# Fitting a minibinder to a glyoxalase surface

This site on a glyoxalase from a Chloroflexota bacterium poses a mixed chemical problem. Its strands and loops present methionines and aromatic rings alongside lysines and polar backbone groups. A binder has to cover the greasy parts while compensating any polar groups it takes away from water.

Target sequence: MITKLTHVTLMVQDQEEAANWFMENLGLIKVSDSPMGENARWVTLGIQNQPGLEIILQHYTWGPGDATEAGRAARIGKEQGFIFQVDDCHKMTAEMKTKGVKFVMEPSDFPWGIQAMFLDLYGNCHSLSQPPSQA

Starting minibinder, 68 residues: GEEEREYRRQGVLFQRLYSRLVRFVAENGGDLTEDDVREIVKEVSDDNGEVSDEVVDMALEKLRQYLQ

All structures and outcomes here come from computation, with nothing measured in an assay. Each mutant is made from, and compared with, the working design, meaning the best so far. Changes are always in the binder, which meets the target through helices 1 and 3.

## The two contact helices

Val12Trp/Tyr66Ile makes the binder's predicted binding far worse. On helix 1, residue 12 only grazes target Ile83, whichever side chain it has. On helix 3, Tyr66 hydrogen-bonds to target Lys102 and rests against Val104, whereas isoleucine loses the bond and scarcely reaches the valine. That loss is the likelier cause.

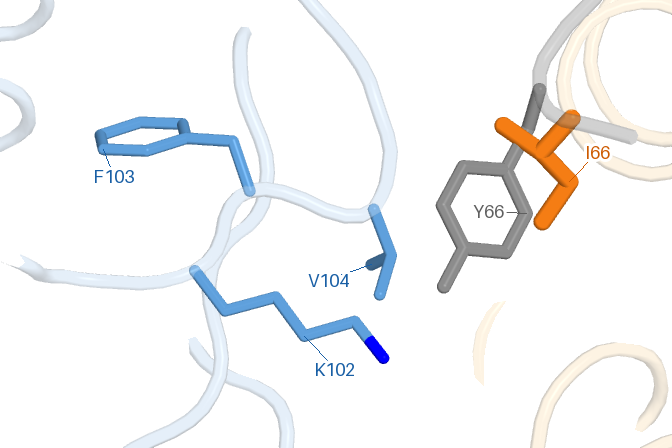
Tyr66Ile, with the old side chain gray, the new one orange, and target Lys102, Phe103 and Val104 blue. Each close-up shows one of several predicted models, with close polar atoms joined by dashes; a bond that most other predictions lack is treated as absent in the text.

With Phe14Trp/Tyr66Asn, the binder is expected to bind far less readily. Phe14 on helix 1 normally nestles among target Met105, Phe110 and Trp112. A larger ring may crowd them, and asparagine may fall short of Tyr66's partners, but the mutant cannot be placed reliably enough to tell.

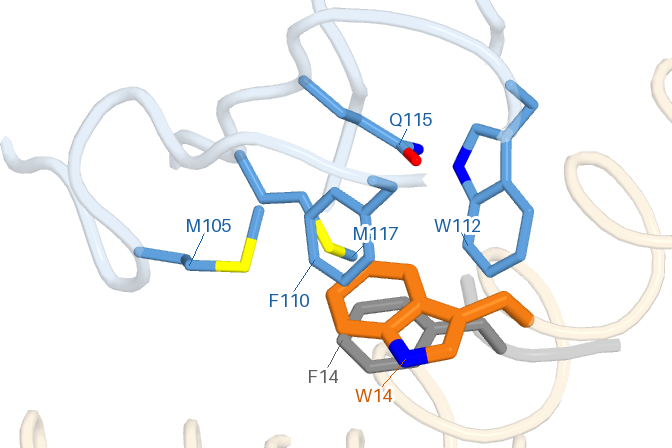
Phe14Trp beside target Met105, Phe110 and Trp112.

As long as it carries Gly11Asn/Lys62Val, the binder is predicted to fall far behind the working design. Asn11 on helix 1 gains hydrogen bonds to target Trp112 and Gln115, which glycine only skims. Val62 on helix 3 keeps lysine's contacts with target Met105 and Phe110 but loses its bond to Ser108. Either that loss or the cost of burying an amide could be responsible.

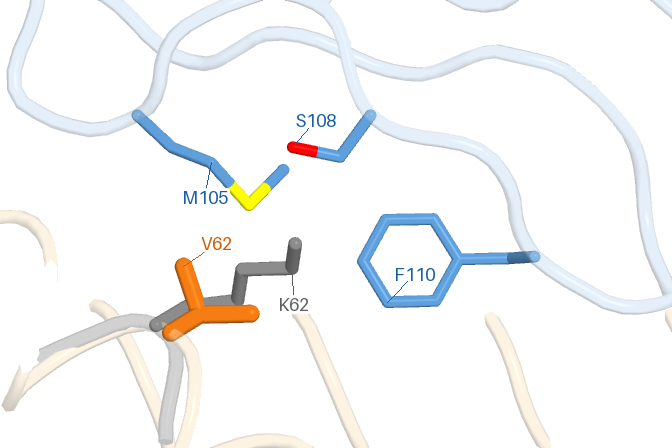
Lys62Val beside target Met105, Ser108 and Phe110.

Gly11Met/Arg16Thr leaves predicted binding about the same. Met11 reaches target Ile83 and Trp112, while Thr16, further along helix 1, replaces arginine's packing against target Gln80 with a hydrogen bond. The effects may be small or may cancel, and neither change is kept.

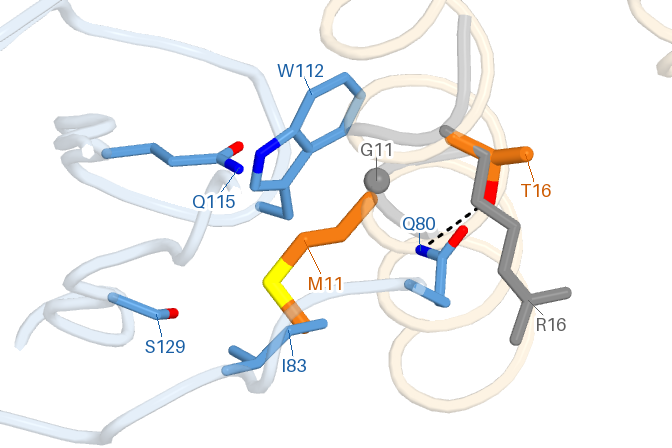
Gly11Met/Arg16Thr near target Gln80, Ile83 and Trp112.

Given Gln15Trp/Glu27Phe, both on helix 1, the binder binds far less readily in the prediction. Gln15 lies against target Met117; tryptophan also spreads over Gly81, Ile83 and their neighbours and bonds to the Cys125 backbone. Phe27, however, forfeits the salt bridge to target Lys78. The missing charge pair, or strain from the bulky indole, may outweigh the wider contact.

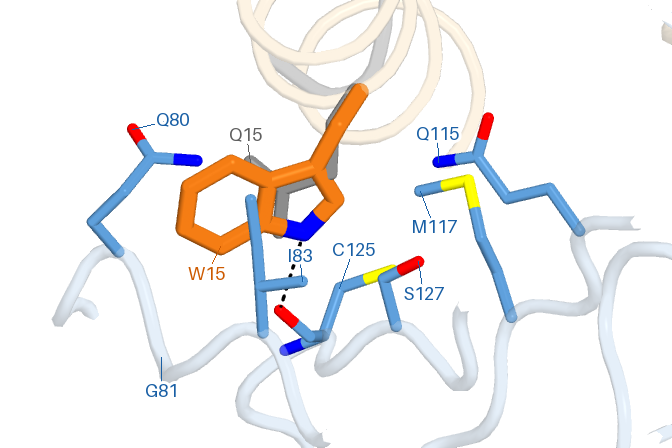
Gln15Trp among target Gly81, Ile83, Met117 and Cys125.

## The polar rim

With Tyr7Trp/Tyr66Glu included, the binder is expected to underperform the working design. Either ring at position 7 of helix 1 covers target Pro111 and Trp112. Glu66 leaves target Lys102 and Val104 for Met105 and a backbone bond to Glu106, where the neighbouring negative charges probably repel.

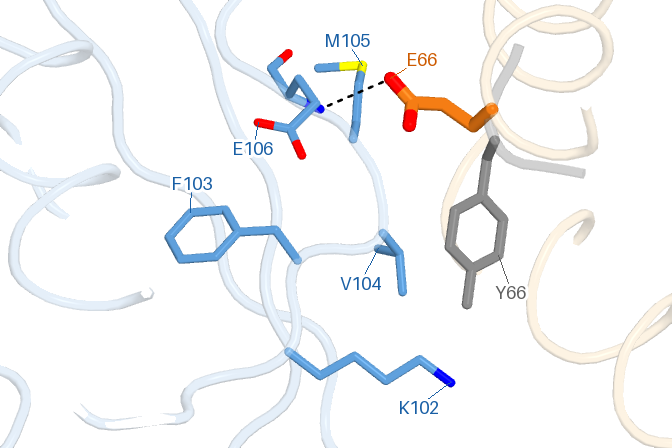
Tyr66Glu beside target Lys102, Val104 and Glu106.

Arg23Leu/Glu27Val makes modelled binding worse. Arg23 on helix 1 bonds to the backbone of target Gly77 and lies along Lys78, the salt-bridge partner of binder Glu27. Neither hydrophobic replacement keeps a steady contact, suggesting that this loop suits long polar side chains.

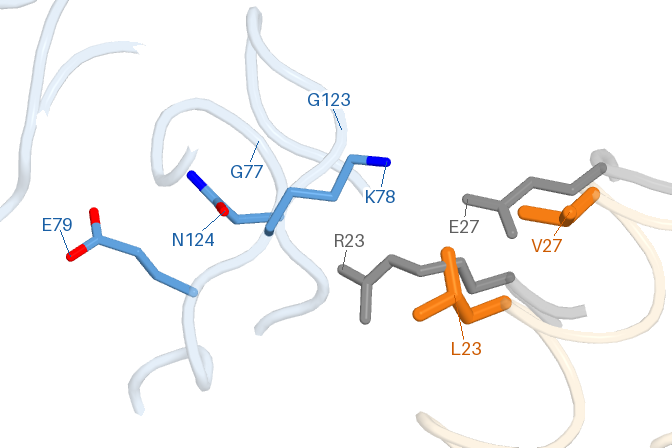
Arg23Leu/Glu27Val near target Gly77, Lys78 and Glu79.

Bearing Arg16Ala/Tyr66Glu, the binder is predicted to bind less readily. Alanine nearly loses touch with target Gln80, and Glu66 again trades tyrosine's partners for target Met105 and Glu106. Binder Met58 also comes away from target Phe110, so the cost may be spread over several positions.

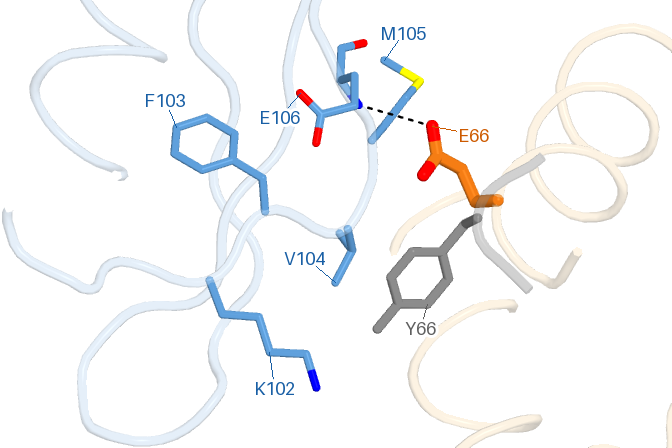
Tyr66Glu with the target stretch from Lys102 to Glu106.

## The hydrophobic patch

Phe14Tyr/Glu27Tyr makes computed binding far worse. Tyr14 retains phenylalanine's partners, though its hydroxyl may be unwelcome in such greasy surroundings. The visible loss is at position 27, where tyrosine merely brushes target Lys78 and the salt bridge disappears.

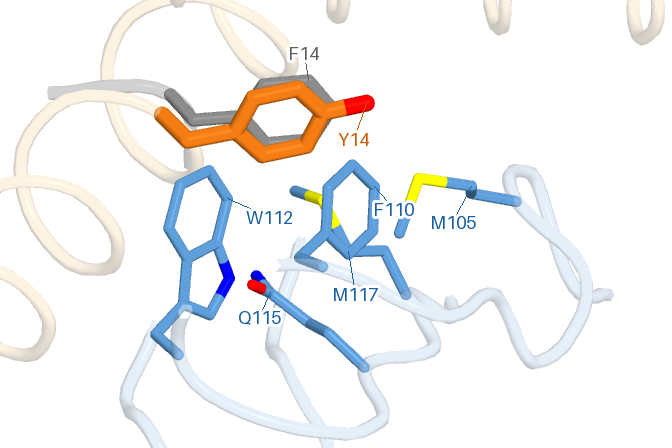
Phe14Tyr among target Met105, Phe110 and Trp112.

With Tyr18Glu/Glu27Arg, the binder is expected to bind far less readily. Tyr18 on helix 1 normally covers target Val104, Met105 and Met117 and bonds to the Val104 backbone. No dependable arrangement emerges for the mutant, so we can only infer that glutamate suits this patch poorly and that Arg27 may repel target Lys78.

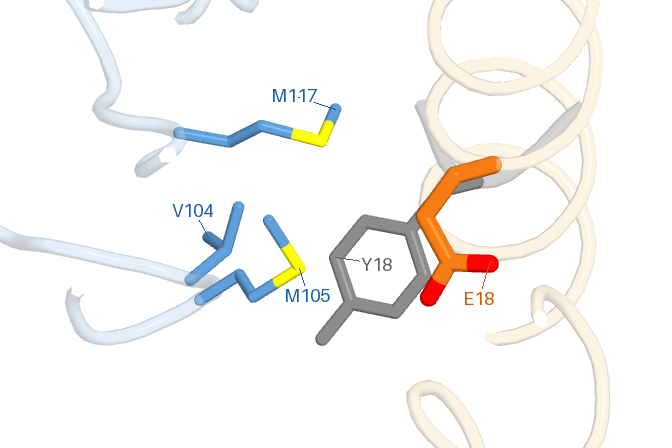
Tyr18Glu beside target Val104, Met105 and Met117.

As long as Tyr7Asn/Gly11Leu is included, the binder is predicted to outbind the working design, still the starting sequence. Asn7 gives up target Pro111 but keeps Trp112. Leu11 reaches target Ile83, Trp112, Gln115 and Ser129, while binder Phe14 gains target Met117 and binder Gln15 gains target Ile83. Leucine plausibly fills space that glycine leaves empty and steadies the helix, although its effect is not isolated. Both changes enter the working design.

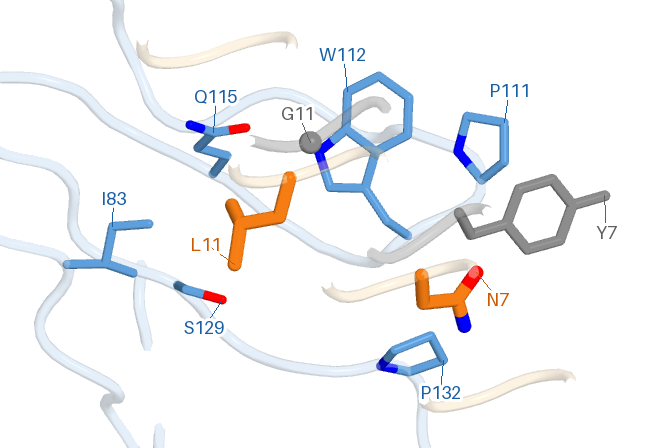
Tyr7Asn/Gly11Leu near target Ile83, Pro111, Trp112, Gln115 and Ser129.

Ser19Ala/Met58Phe makes little difference to predicted binding. Alanine on helix 1 touches target Cys125 as serine does. Phe58 on helix 3 adds target Pro111 to methionine's partners, Phe110 and Trp112, but binder Gln15 loses a bond to the target Cys125 backbone. Gains and losses may balance, and the pair is set aside.

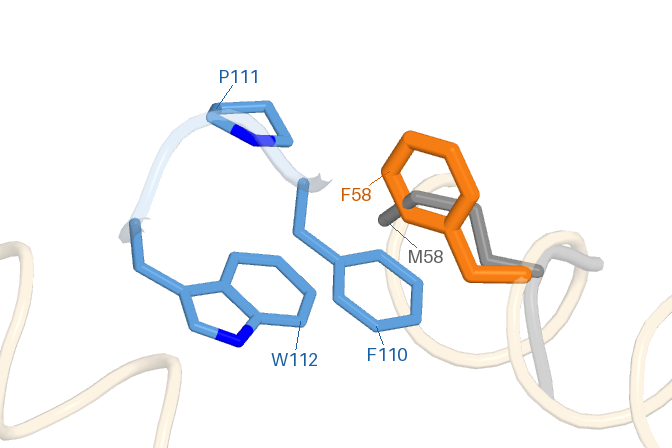
Met58Phe beside target Phe110, Pro111 and Trp112.

Carrying Leu11Lys/Ser19Leu, the binder is modelled as binding far less readily. Lys11 bonds to target Ser129 but abandons Ile83 and Gln115, and its charge is probably costly to bury. Leu19 still meets target Cys125, though its bulk may help explain the contacts lost by binder Phe14, Gln15 and Arg16.

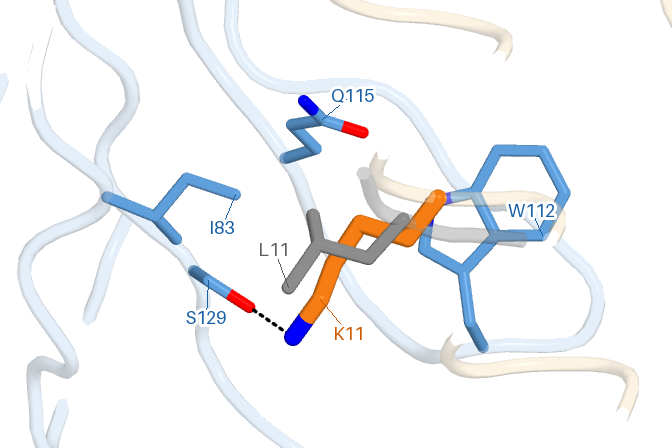
Leu11Lys among target Ile83, Trp112, Gln115 and Ser129.

With Tyr18Val/Arg23Tyr in place, the binder is predicted to trail the working design badly. Val18 keeps only target Met117, losing Met105 and both the packing and the backbone bond at Val104. Tyr23 bonds to the backbones of target Glu79 and Cys125, where arginine in the working design makes only glancing contact. These gains apparently cannot replace the ring at 18 and the packing that binder Lys62 also loses.

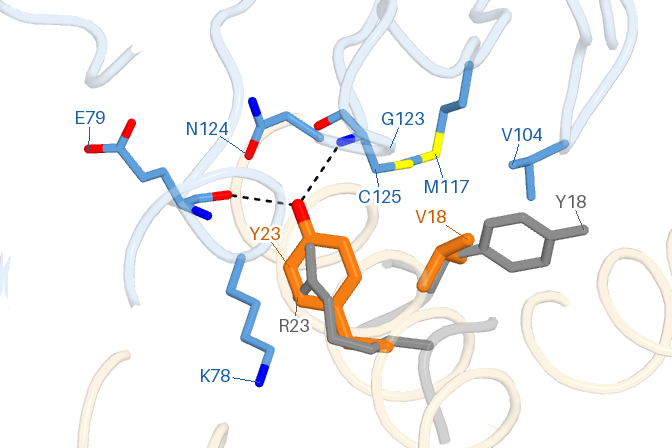
Tyr18Val/Arg23Tyr near target Lys78, Glu79, Val104, Met117 and Cys125.

Met58Gln/Tyr66Glu makes expected binding far worse. Gln58 holds target Phe110 but loses Trp112. Glu66 stays against target Val104 without bonding to Lys102, despite their opposite charges. Helix 3 seems to loosen its hold at both places.

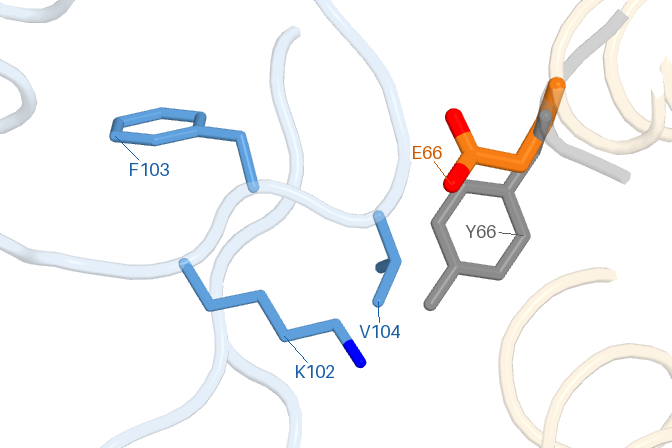
Tyr66Glu beside target Lys102, Phe103 and Val104.

## The strand surface and the periphery

With Gln15His/Arg16Lys, the binder is predicted to bind more readily. In the working design, Gln15 bonds to the backbones of target Gly81, Phe82 and Cys125. Histidine keeps the Gly81 bond and the packing against Ile83 and Met117, and adds contact with target His126 and a bond to Ser127. Lys16 still lies against target Gln80 but lacks arginine's hydrogen bond. The compact polar ring may fit the strands better, though either change could contribute. Both are carried forward.

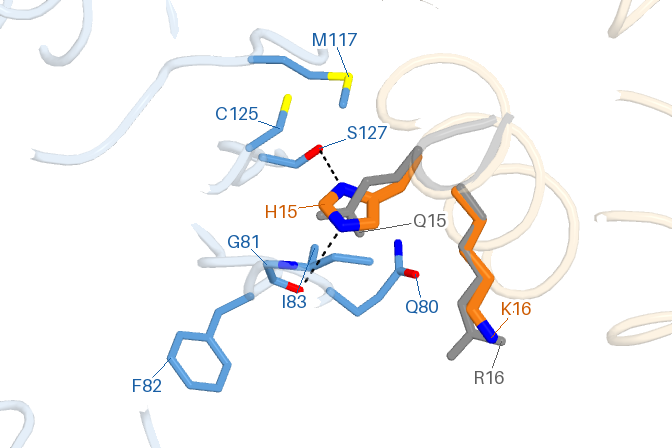
Gln15His/Arg16Lys near target Gln80, Gly81, Ile83, Met117 and Ser127.

With Arg38Lys/Glu54Arg included, the binder is expected to track the working design closely. Position 38 on helix 2 has no lasting target contact either way, and position 54 on helix 3 goes from none to grazing target Pro111. Both probably lie too far out to matter, and neither change is kept.

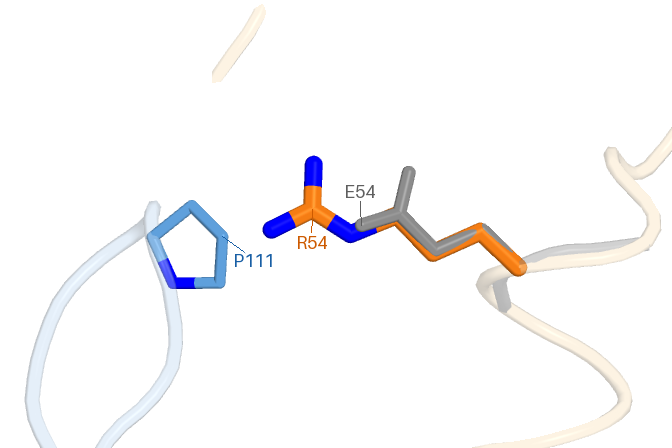
Glu54Arg near target Pro111.

## What this target wants

The best design combines Tyr7Asn/Gly11Leu with Gln15His/Arg16Lys and is predicted to bind far better than the start, with a confidently modelled interface.

Final sequence: GEEERENRRQLVLFHKLYSRLVRFVAENGGDLTEDDVREIVKEVSDDNGEVSDEVVDMALEKLRQYLQ

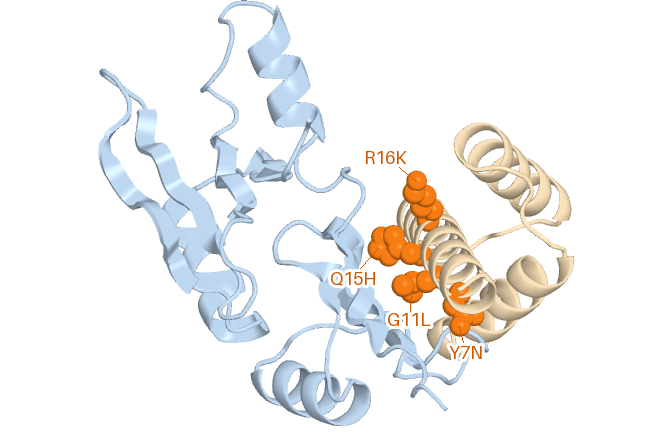
The final complex, with the target pale blue, the binder pale orange and side chains that differ from the start as orange spheres.

Because every change comes paired, preferences at single positions remain inferences. The predictions favor a hydrophobic centre on helix 1: leucine at 11 against target Ile83 and Trp112, phenylalanine at 14 against Met105, Phe110 and Trp112, and tyrosine at 18 to cover Val104 and bond to its backbone. Beside these they favor histidine at 15 over the strands, with asparagine at 7 and lysine at 16 accepted.

Around that centre, they favor a nonpolar side chain at 58, lysine at 62 reaching target Ser108, tyrosine at 66 reaching target Lys102, and binder Arg23 and Glu27 along the target's Lys78 loop. They disfavor mutants that put charge at 11 or 18, enlarge Phe14, shrink Tyr18, replace Tyr66 or remove the Glu27 salt bridge, even when new contacts appear elsewhere.